# A minibinder against bacterial Immunity protein 26

Target, Immunity protein 26: MKPISVKYPFVPKSNRSLIPGQFWAIPLYNGKFACGRVIEVHTFETKMFLAGLMDWIGEVVPKENDLAGKQTIKQGQIHIKTIHETALDKKILGYRNLYLDYIEPDPFRSQDGYQLGSSKLMKGYKEIRFLTKDESDFYPIFSTWGYDVIRILAEELSVSKKI

Starting binder: MILDLSNREDVERYLERAEELLREAGVDLSEFRVRVEREGSYAQLAIYRRDGDLVVAVGIAIGSDPDKTVREFLEFLREYSSKIYEFLVRRRR

In silico complex, binder last:
Amino acid sequence: MKPISVKYPFVPKSNRSLIPGQFWAIPLYNGKFACGRVIEVHTFETKMFLAGLMDWIGEVVPKENDLAGKQTIKQGQIHIKTIHETALDKKILGYRNLYLDYIEPDPFRSQDGYQLGSSKLMKGYKEIRFLTKDESDFYPIFSTWGYDVIRILAEELSVSKKI
Amino acid sequence: MILDLSNREDVERYLERAEELLREAGVDLSEFRVRVEREGSYAQLAIYRRDGDLVVAVGIAIGSDPDKTVREFLEFLREYSSKIYEFLVRRRR
Repeated sequence: MKPISVKYPFVPKSNRSLIPGQFWAIPLYNGKFACGRVIEVHTFETKMFLAGLMDWIGEVVPKENDLAGKQTIKQGQIHIKTIHETALDKKILGYRNLYLDYIEPDPFRSQDGYQLGSSKLMKGYKEIRFLTKDESDFYPIFSTWGYDVIRILAEELSVSKKI
Repeated sequence: MILDLSNREDVERYLERAEELLREAGVDLSEFRVRVEREGSYAQLAIYRRDGDLVVAVGIAIGSDPDKTVREFLEFLREYSSKIYEFLVRRRR
């Protein structure tokens, strides 16, 4: 399936313009860049989506081919404002099909919200099954990241990848 | 105030400030408890019912500011999970 005709780069305003595989550049304090990635867009959400931090640091903004063979370091749900807060010029920079690199939504433990019961095993937004009580610590909670989390994780990644 | 969540004293200070901010927003801490749960390179600020069940959490970085975190968290809930927000903030009689 080819992506919807989208002109890059652009400032996203809602999930309607987001497609899994899109990416943005995250400027770091040292002048390098990390890369955020759209992993999954839920059909019932207008501004929240599953994002990932790519296992990539570059001297310049990423291009599609720079992401070949790279996986996500960590995934989490973010508000679209996270792109506005962390992306160079607030823009989605480009696109690379996630399937080319076998990138899938991570497993998570669901939040119960105001309802009681066992948490569920999630693959991104897809409900898989109920978790047992013994399994609840195996998976990170499918929480929303604060606006600065992906940037702070990116700074940490940059330190760990020092050349 | 930026706190290092790998440091136990900073976690305690984070929790104290987060509880204060949540209480100011209307969260009844006699019915809810707040925890910081470290997950490797980041943490979760999690709200549980006092009787044990997880209600909601937000991911936070180890060098986080509780004032910014809690304000952003409540904004998210109001916009995207208004029933959870009402459950936490606007207690019914």

Every structure and binding outcome described here was predicted by computation, and none was measured.

## Val58Ser

Val58, on the binder's third strand, only grazed the target's Ser143, Thr144 and Gly146. In the Val58Ser variant, the binder's predicted hold on the target was stronger. Serine formed a hydrogen bond to the backbone of Thr144, suggesting that a small polar side chain suited this exposed main chain better than a hydrophobic one. The variant became the running best.

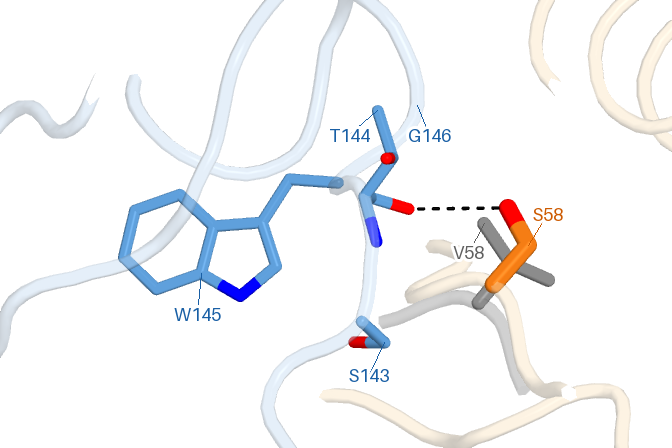
Val58Ser beside target residues Ser143 to Gly146, with the old side chain gray, the new one orange and the target's residues blue. Each close-up shows one of several predicted models, with close polar atoms joined by dashes; the text counts only contacts that most of the models share.

## Tyr42Leu/Asp51Gly/Asp53Val

Tyr42, on the binder's second strand, rested against the target's Lys74, Trp145, Val149 and Leu153. Of the loop residues, Asp51 made no lasting contact and Asp53 brushed the target's Gln115 to Gly117. Set against the running best, this variant showed superior predicted binding.

Leu42 kept all of tyrosine's partners except Val149, Gly51 stayed free, and Val53 met the target's Asp112. The binder's Glu37 gained a salt bridge to Arg109, and its Glu39 gained hydrogen bonds to Lys74 and Ile141. Leucine may have suited the largely hydrophobic patch, and removing acids near Asp112 may have eased repulsion, but no change could be credited alone. All three were carried forward.

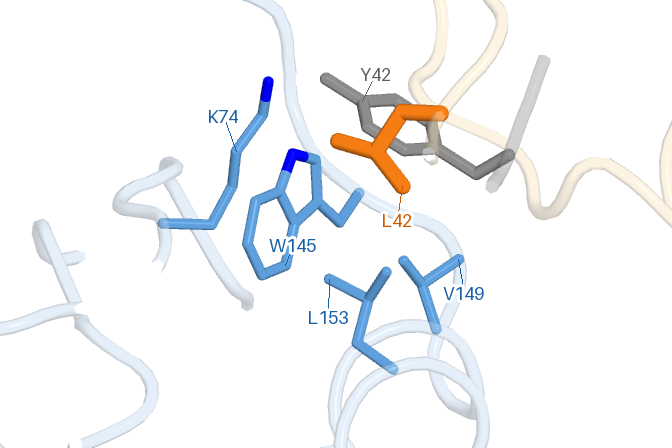
Tyr42Leu with the target's Lys74, Trp145, Val149 and Leu153.

## Tyr14Phe/Arg49Asp/Lys83Gly

The binder's Tyr14 (first helix) and Arg49 (second strand) had no persistent target contacts, while Lys83 (third helix) lightly touched the target's Tyr114. The predicted effect of these changes on binding was strongly negative. None of the new residues engaged the target, and the binder's Ile84 left Gly113. A flexible glycine in a helix, or the charge reversal, may have unsettled the fold. The changes were dropped.

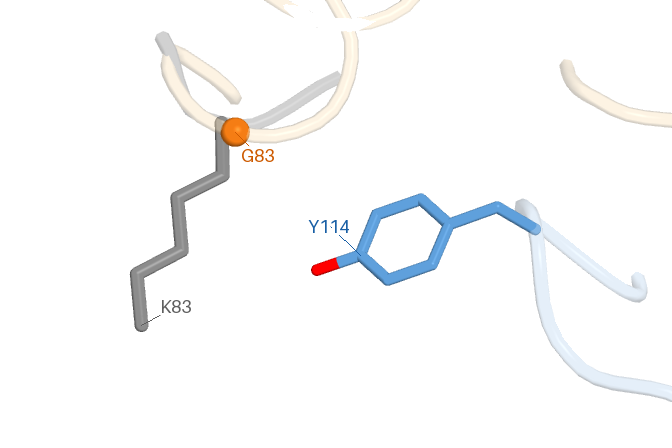
Lys83Gly near the target's Tyr114.

## Arg50Pro

Arg50 lay in a binder loop with no regular partner on the target. Arg50Pro was predicted to leave the binder holding on about as tightly. Proline also made no contact, and the loop apparently tolerated its rigidity. The binder's Glu37–Arg109 salt bridge and Glu39–Lys74 hydrogen bond disappeared, so their loss alone need not be costly. The running best was retained.

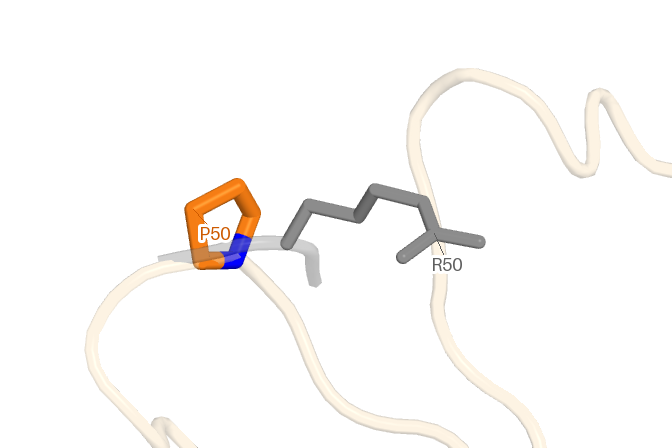
Arg50Pro, with no target residue close enough to be drawn.

## Leu42Trp/Val55Gln/Val56Gln

The binder's Leu42 lay against the target's Lys74, Trp145 and Leu153. On the third strand, Val55 touched Gly113 and shared a backbone hydrogen bond with it, while Val56 skimmed Gln111. In this variant, the modelled hold was far weaker, and the binder could not be placed reliably on the target. Tryptophan may have been too bulky, or losing the strand-favoring valines may have loosened the sheet. The variant was discarded.

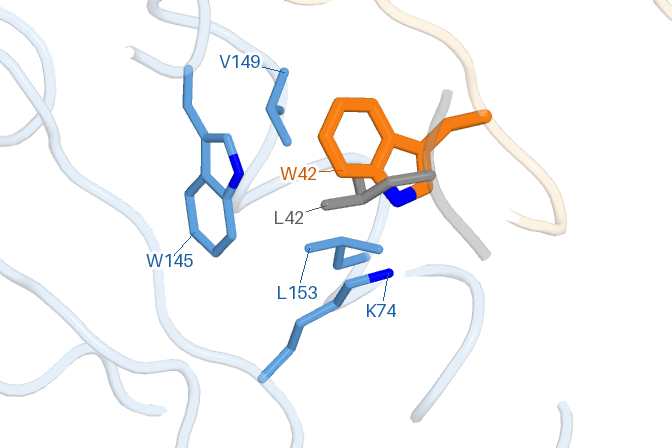
Leu42Trp with the target's Lys74, Trp145, Val149 and Leu153.

## Ala57Gln

Ala57, on the binder's third strand, sat against the target's Ile141 and hydrogen-bonded through its backbone to Gln111. Compared with the running best, Ala57Gln was greatly inferior in predicted binding. Glutamine preserved both interactions, but the binder's Glu39 slipped off Pro140. A long polar side chain may have crowded a site suited to a methyl group. Alanine stayed.

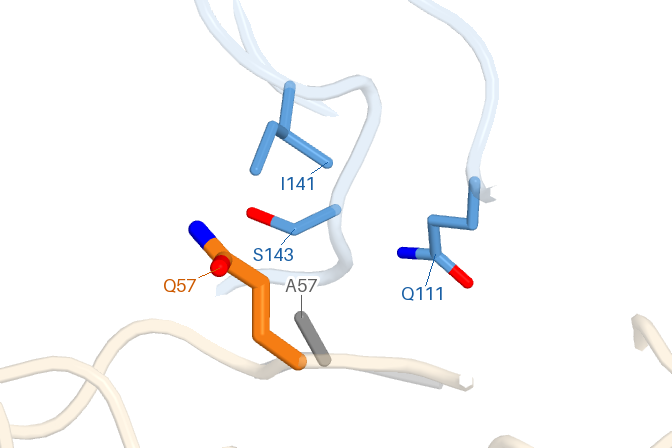
Ala57Gln among the target's Gln111, Ile141 and Ser143.

## Leu54Pro

Leu54, in the loop before the binder's third strand, contacted the target's Ile141 and made a main-chain hydrogen bond with Asp112. The computed effect of Leu54Pro on binding was sharply negative. Proline kept both contacts, although the binder's Glu39 lost its bond to Ile141 and Ile84 left Gly113. The ring may have constrained the loop and displaced other parts of the interface. Leucine was kept.

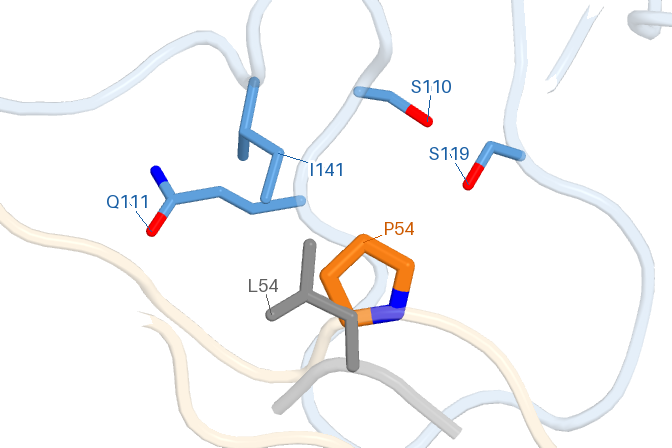
Leu54Pro near the target's Ser110, Gln111 and Ile141.

## Phe76Ser

Phe76, on the binder's second helix, nestled against the target's Met48 and Thr144. Phe76Ser was expected to leave the binder far less tightly bound. Serine reached neither residue, and removing the aromatic ring probably left a gap over this nonpolar surface. The change was not adopted.

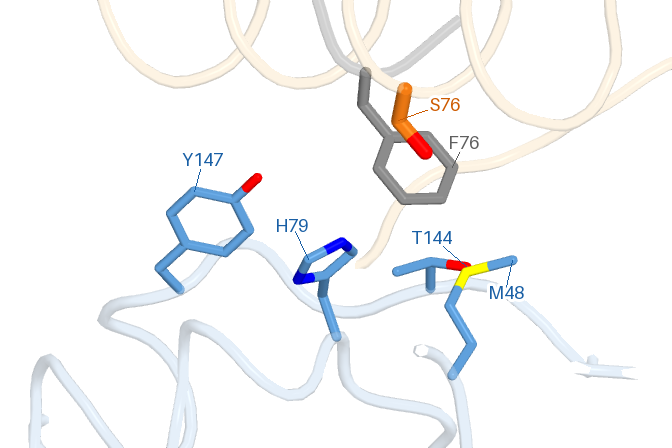
Phe76Ser with the target's Met48, His79, Thr144 and Tyr147.

## Glu72Leu

Glu72, a turn earlier on the same binder helix, leaned on the target's Tyr147. In the Glu72Leu variant, the predicted hold was much weaker. Leucine touched Gly146 as well as Tyr147, but the binder's Lys68 lost its salt bridge to the target's Asp148. Glutamate may have helped position that lysine, a role leucine could not fill. Glu72 remained.

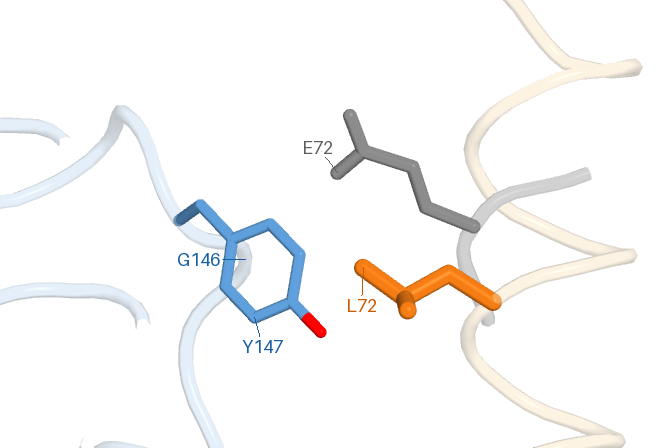
Glu72Leu beside the target's Gly146 and Tyr147.

## Gln44Trp/Gly59Asn/Ala61Phe

Gln44, on the binder's second strand, touched the target's Ile141 and hydrogen-bonded to Ser143. Gly59, on the third, made backbone hydrogen bonds with Ser143, Thr144 and Gly146, and the loop residue Ala61 rested on Ile152. Against the running best, the variant's predicted binding was far inferior.

Trp44 retained only Ile141, Asn59 merely lay against Thr144, and Phe61 just reached Val149. The binder's Ser58 and Ile60 took over backbone bonds to Ser143 and Thr144, suggesting that the added bulk had shifted the strand pairing. None of the changes was kept.

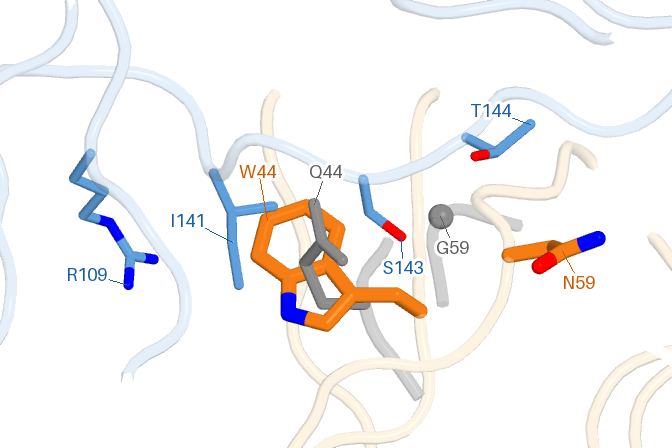
Gly59Asn and Gln44Trp near the target's Arg109, Ile141, Ser143 and Thr144, with the old binder laid onto the new pose.

## Val56Leu

Val56, on the binder's third strand, made only glancing contact with the target's Gln111. The modelled effect of Val56Leu on binding was strongly negative. Leucine touched Gln111 just as lightly, so this contact did not explain the result. Valine's branching close to the backbone may have supported the strand better, and it was retained.

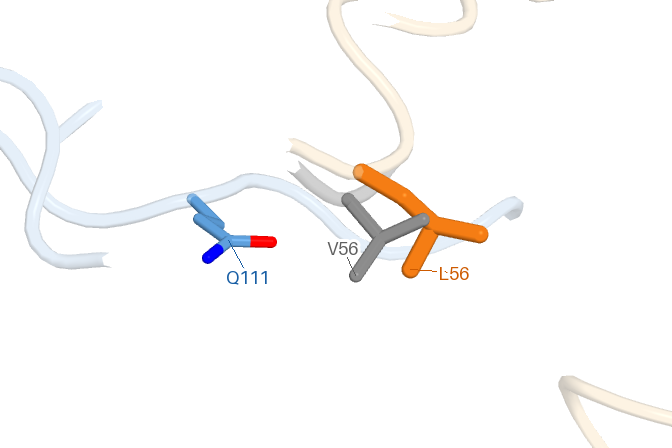
Val56Leu beside the target's Gln111.

## Gln44Ile

The binder's Gln44 lay on the target's Ile141 while hydrogen-bonding to Ser143. Gln44Ile was predicted to leave the binder much less tightly bound. Isoleucine lost Ile141 and only brushed Ser143, and the binder's Leu54 lost its backbone bond with Asp112. The site seemed to need glutamine's reach and polar tip, which fitted the loss of the Ser143 bond with tryptophan too. Glutamine stayed.

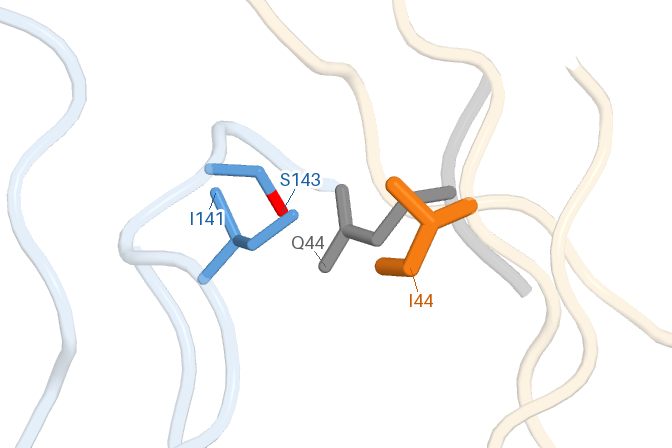
Gln44Ile with the target's Ile141 and Ser143.

## Glu39Phe

Glu39, on the binder's first strand, touched the target's Pro140, bonded through its backbone to Lys74, and accepted a hydrogen bond from the backbone of Ile141. In the Glu39Phe variant, the computed hold was far weaker. Phenylalanine kept Lys74 and Pro140 and added Tyr139, but could not form the Ile141 bond. The extra nonpolar contact apparently failed to repay that loss, and the change was dropped.

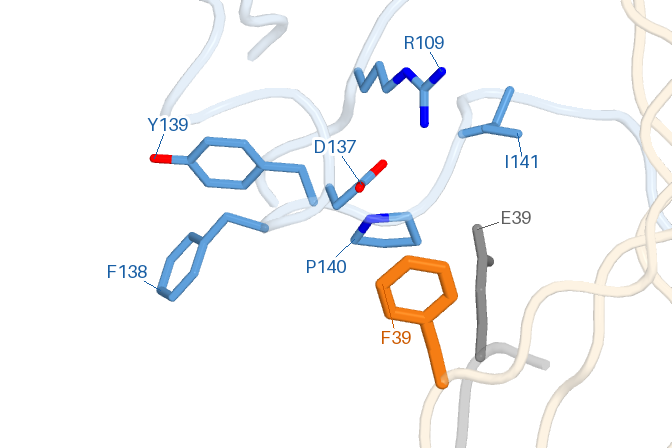
Glu39Phe near the target's Tyr139, Pro140 and Ile141.

## Glu39Phe/Val53Asp/Leu54Val

The binder's Glu39 engaged the target's Lys74, Pro140 and Ile141, Val53 touched Asp112, and Leu54 contacted both Asp112 and Ile141. Set against the running best, this variant was markedly inferior in predicted binding.

The binder shifted on the target: Phe39 moved onto Lys74 and Trp145, which Leu42 vacated, Asp53 grazed Arg109 and Ser136, and Val54 met Gly113. Since Glu39Phe had been damaging alone, the loop changes could not be judged separately. The running best stood.

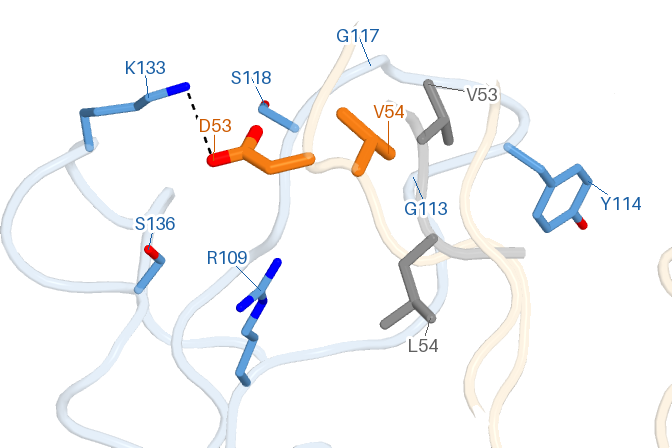
Leu54Val and Val53Asp near the target's Arg109, Gly113, Tyr114 and Ser136.

## Glu39Phe/Val55Pro/Ser58Thr

The binder's Glu39 hydrogen-bonded to the target's Lys74 and Ile141, Val55 paired with the backbone of Gly113, and Ser58 bonded to that of Thr144. The predicted effect of these changes on binding was severely negative, and no dependable binding arrangement emerged. Proline lacks a backbone amide hydrogen and may have disrupted the strand, compounding the cost of Phe39. The variant was set aside.

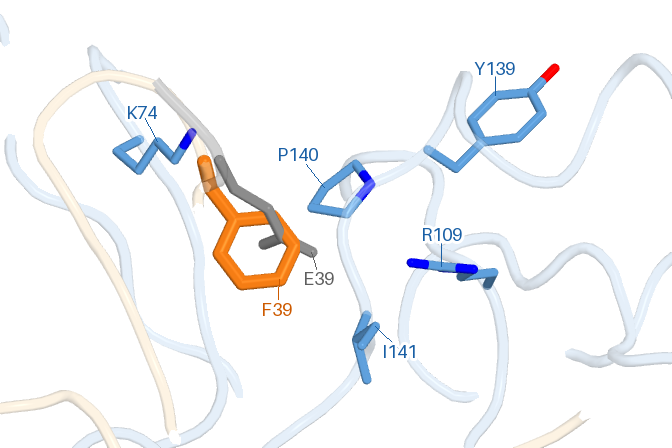
Glu39Phe near the target's Lys74, Pro140 and Ile141, with the variant laid onto the earlier design's pose.

## The final design

The best design overall carried Tyr42Leu/Asp51Gly/Asp53Val/Val58Ser. Its interface was modelled with confidence, and its predicted binding far exceeded that of the starting binder.

Final binder: MILDLSNREDVERYLERAEELLREAGVDLSEFRVRVEREGSLAQLAIYRRGGVLVVASGIAIGSDPDKTVREFLEFLREYSSKIYEFLVRRRR

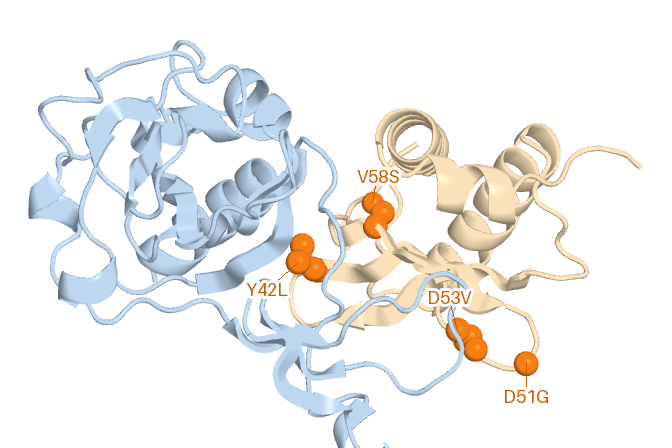
The whole final complex, with the target pale blue, the binder pale orange and the side chains that differ from the start as orange spheres.

## What the target wants from a binder

The predictions favored a binder whose residues 54 to 59 hydrogen-bonded along the target's Gln111 to Gly113 and Ser143 to Gly146. This stretch did best with leucine at 54, valine at 56, small alanine at 57 and a serine hydroxyl at 58. Val55 and Gly59 supplied backbone bonds, though neither was changed alone.

Around it, the predictions favored the binder's polar Glu39 and Gln44, bonding to Ile141 and Ser143, and its Glu72 beside Tyr147. Hydrophobic side chains suited position 76, where phenylalanine covered Met48 and Thr144, and probably position 42, where leucine met Trp145 and Leu153.

The predictions disfavored proline or added bulk in the paired stretch, shrinking Phe76, and replacing polar residues 39, 44 or 72 with hydrophobic ones, even when that added contacts.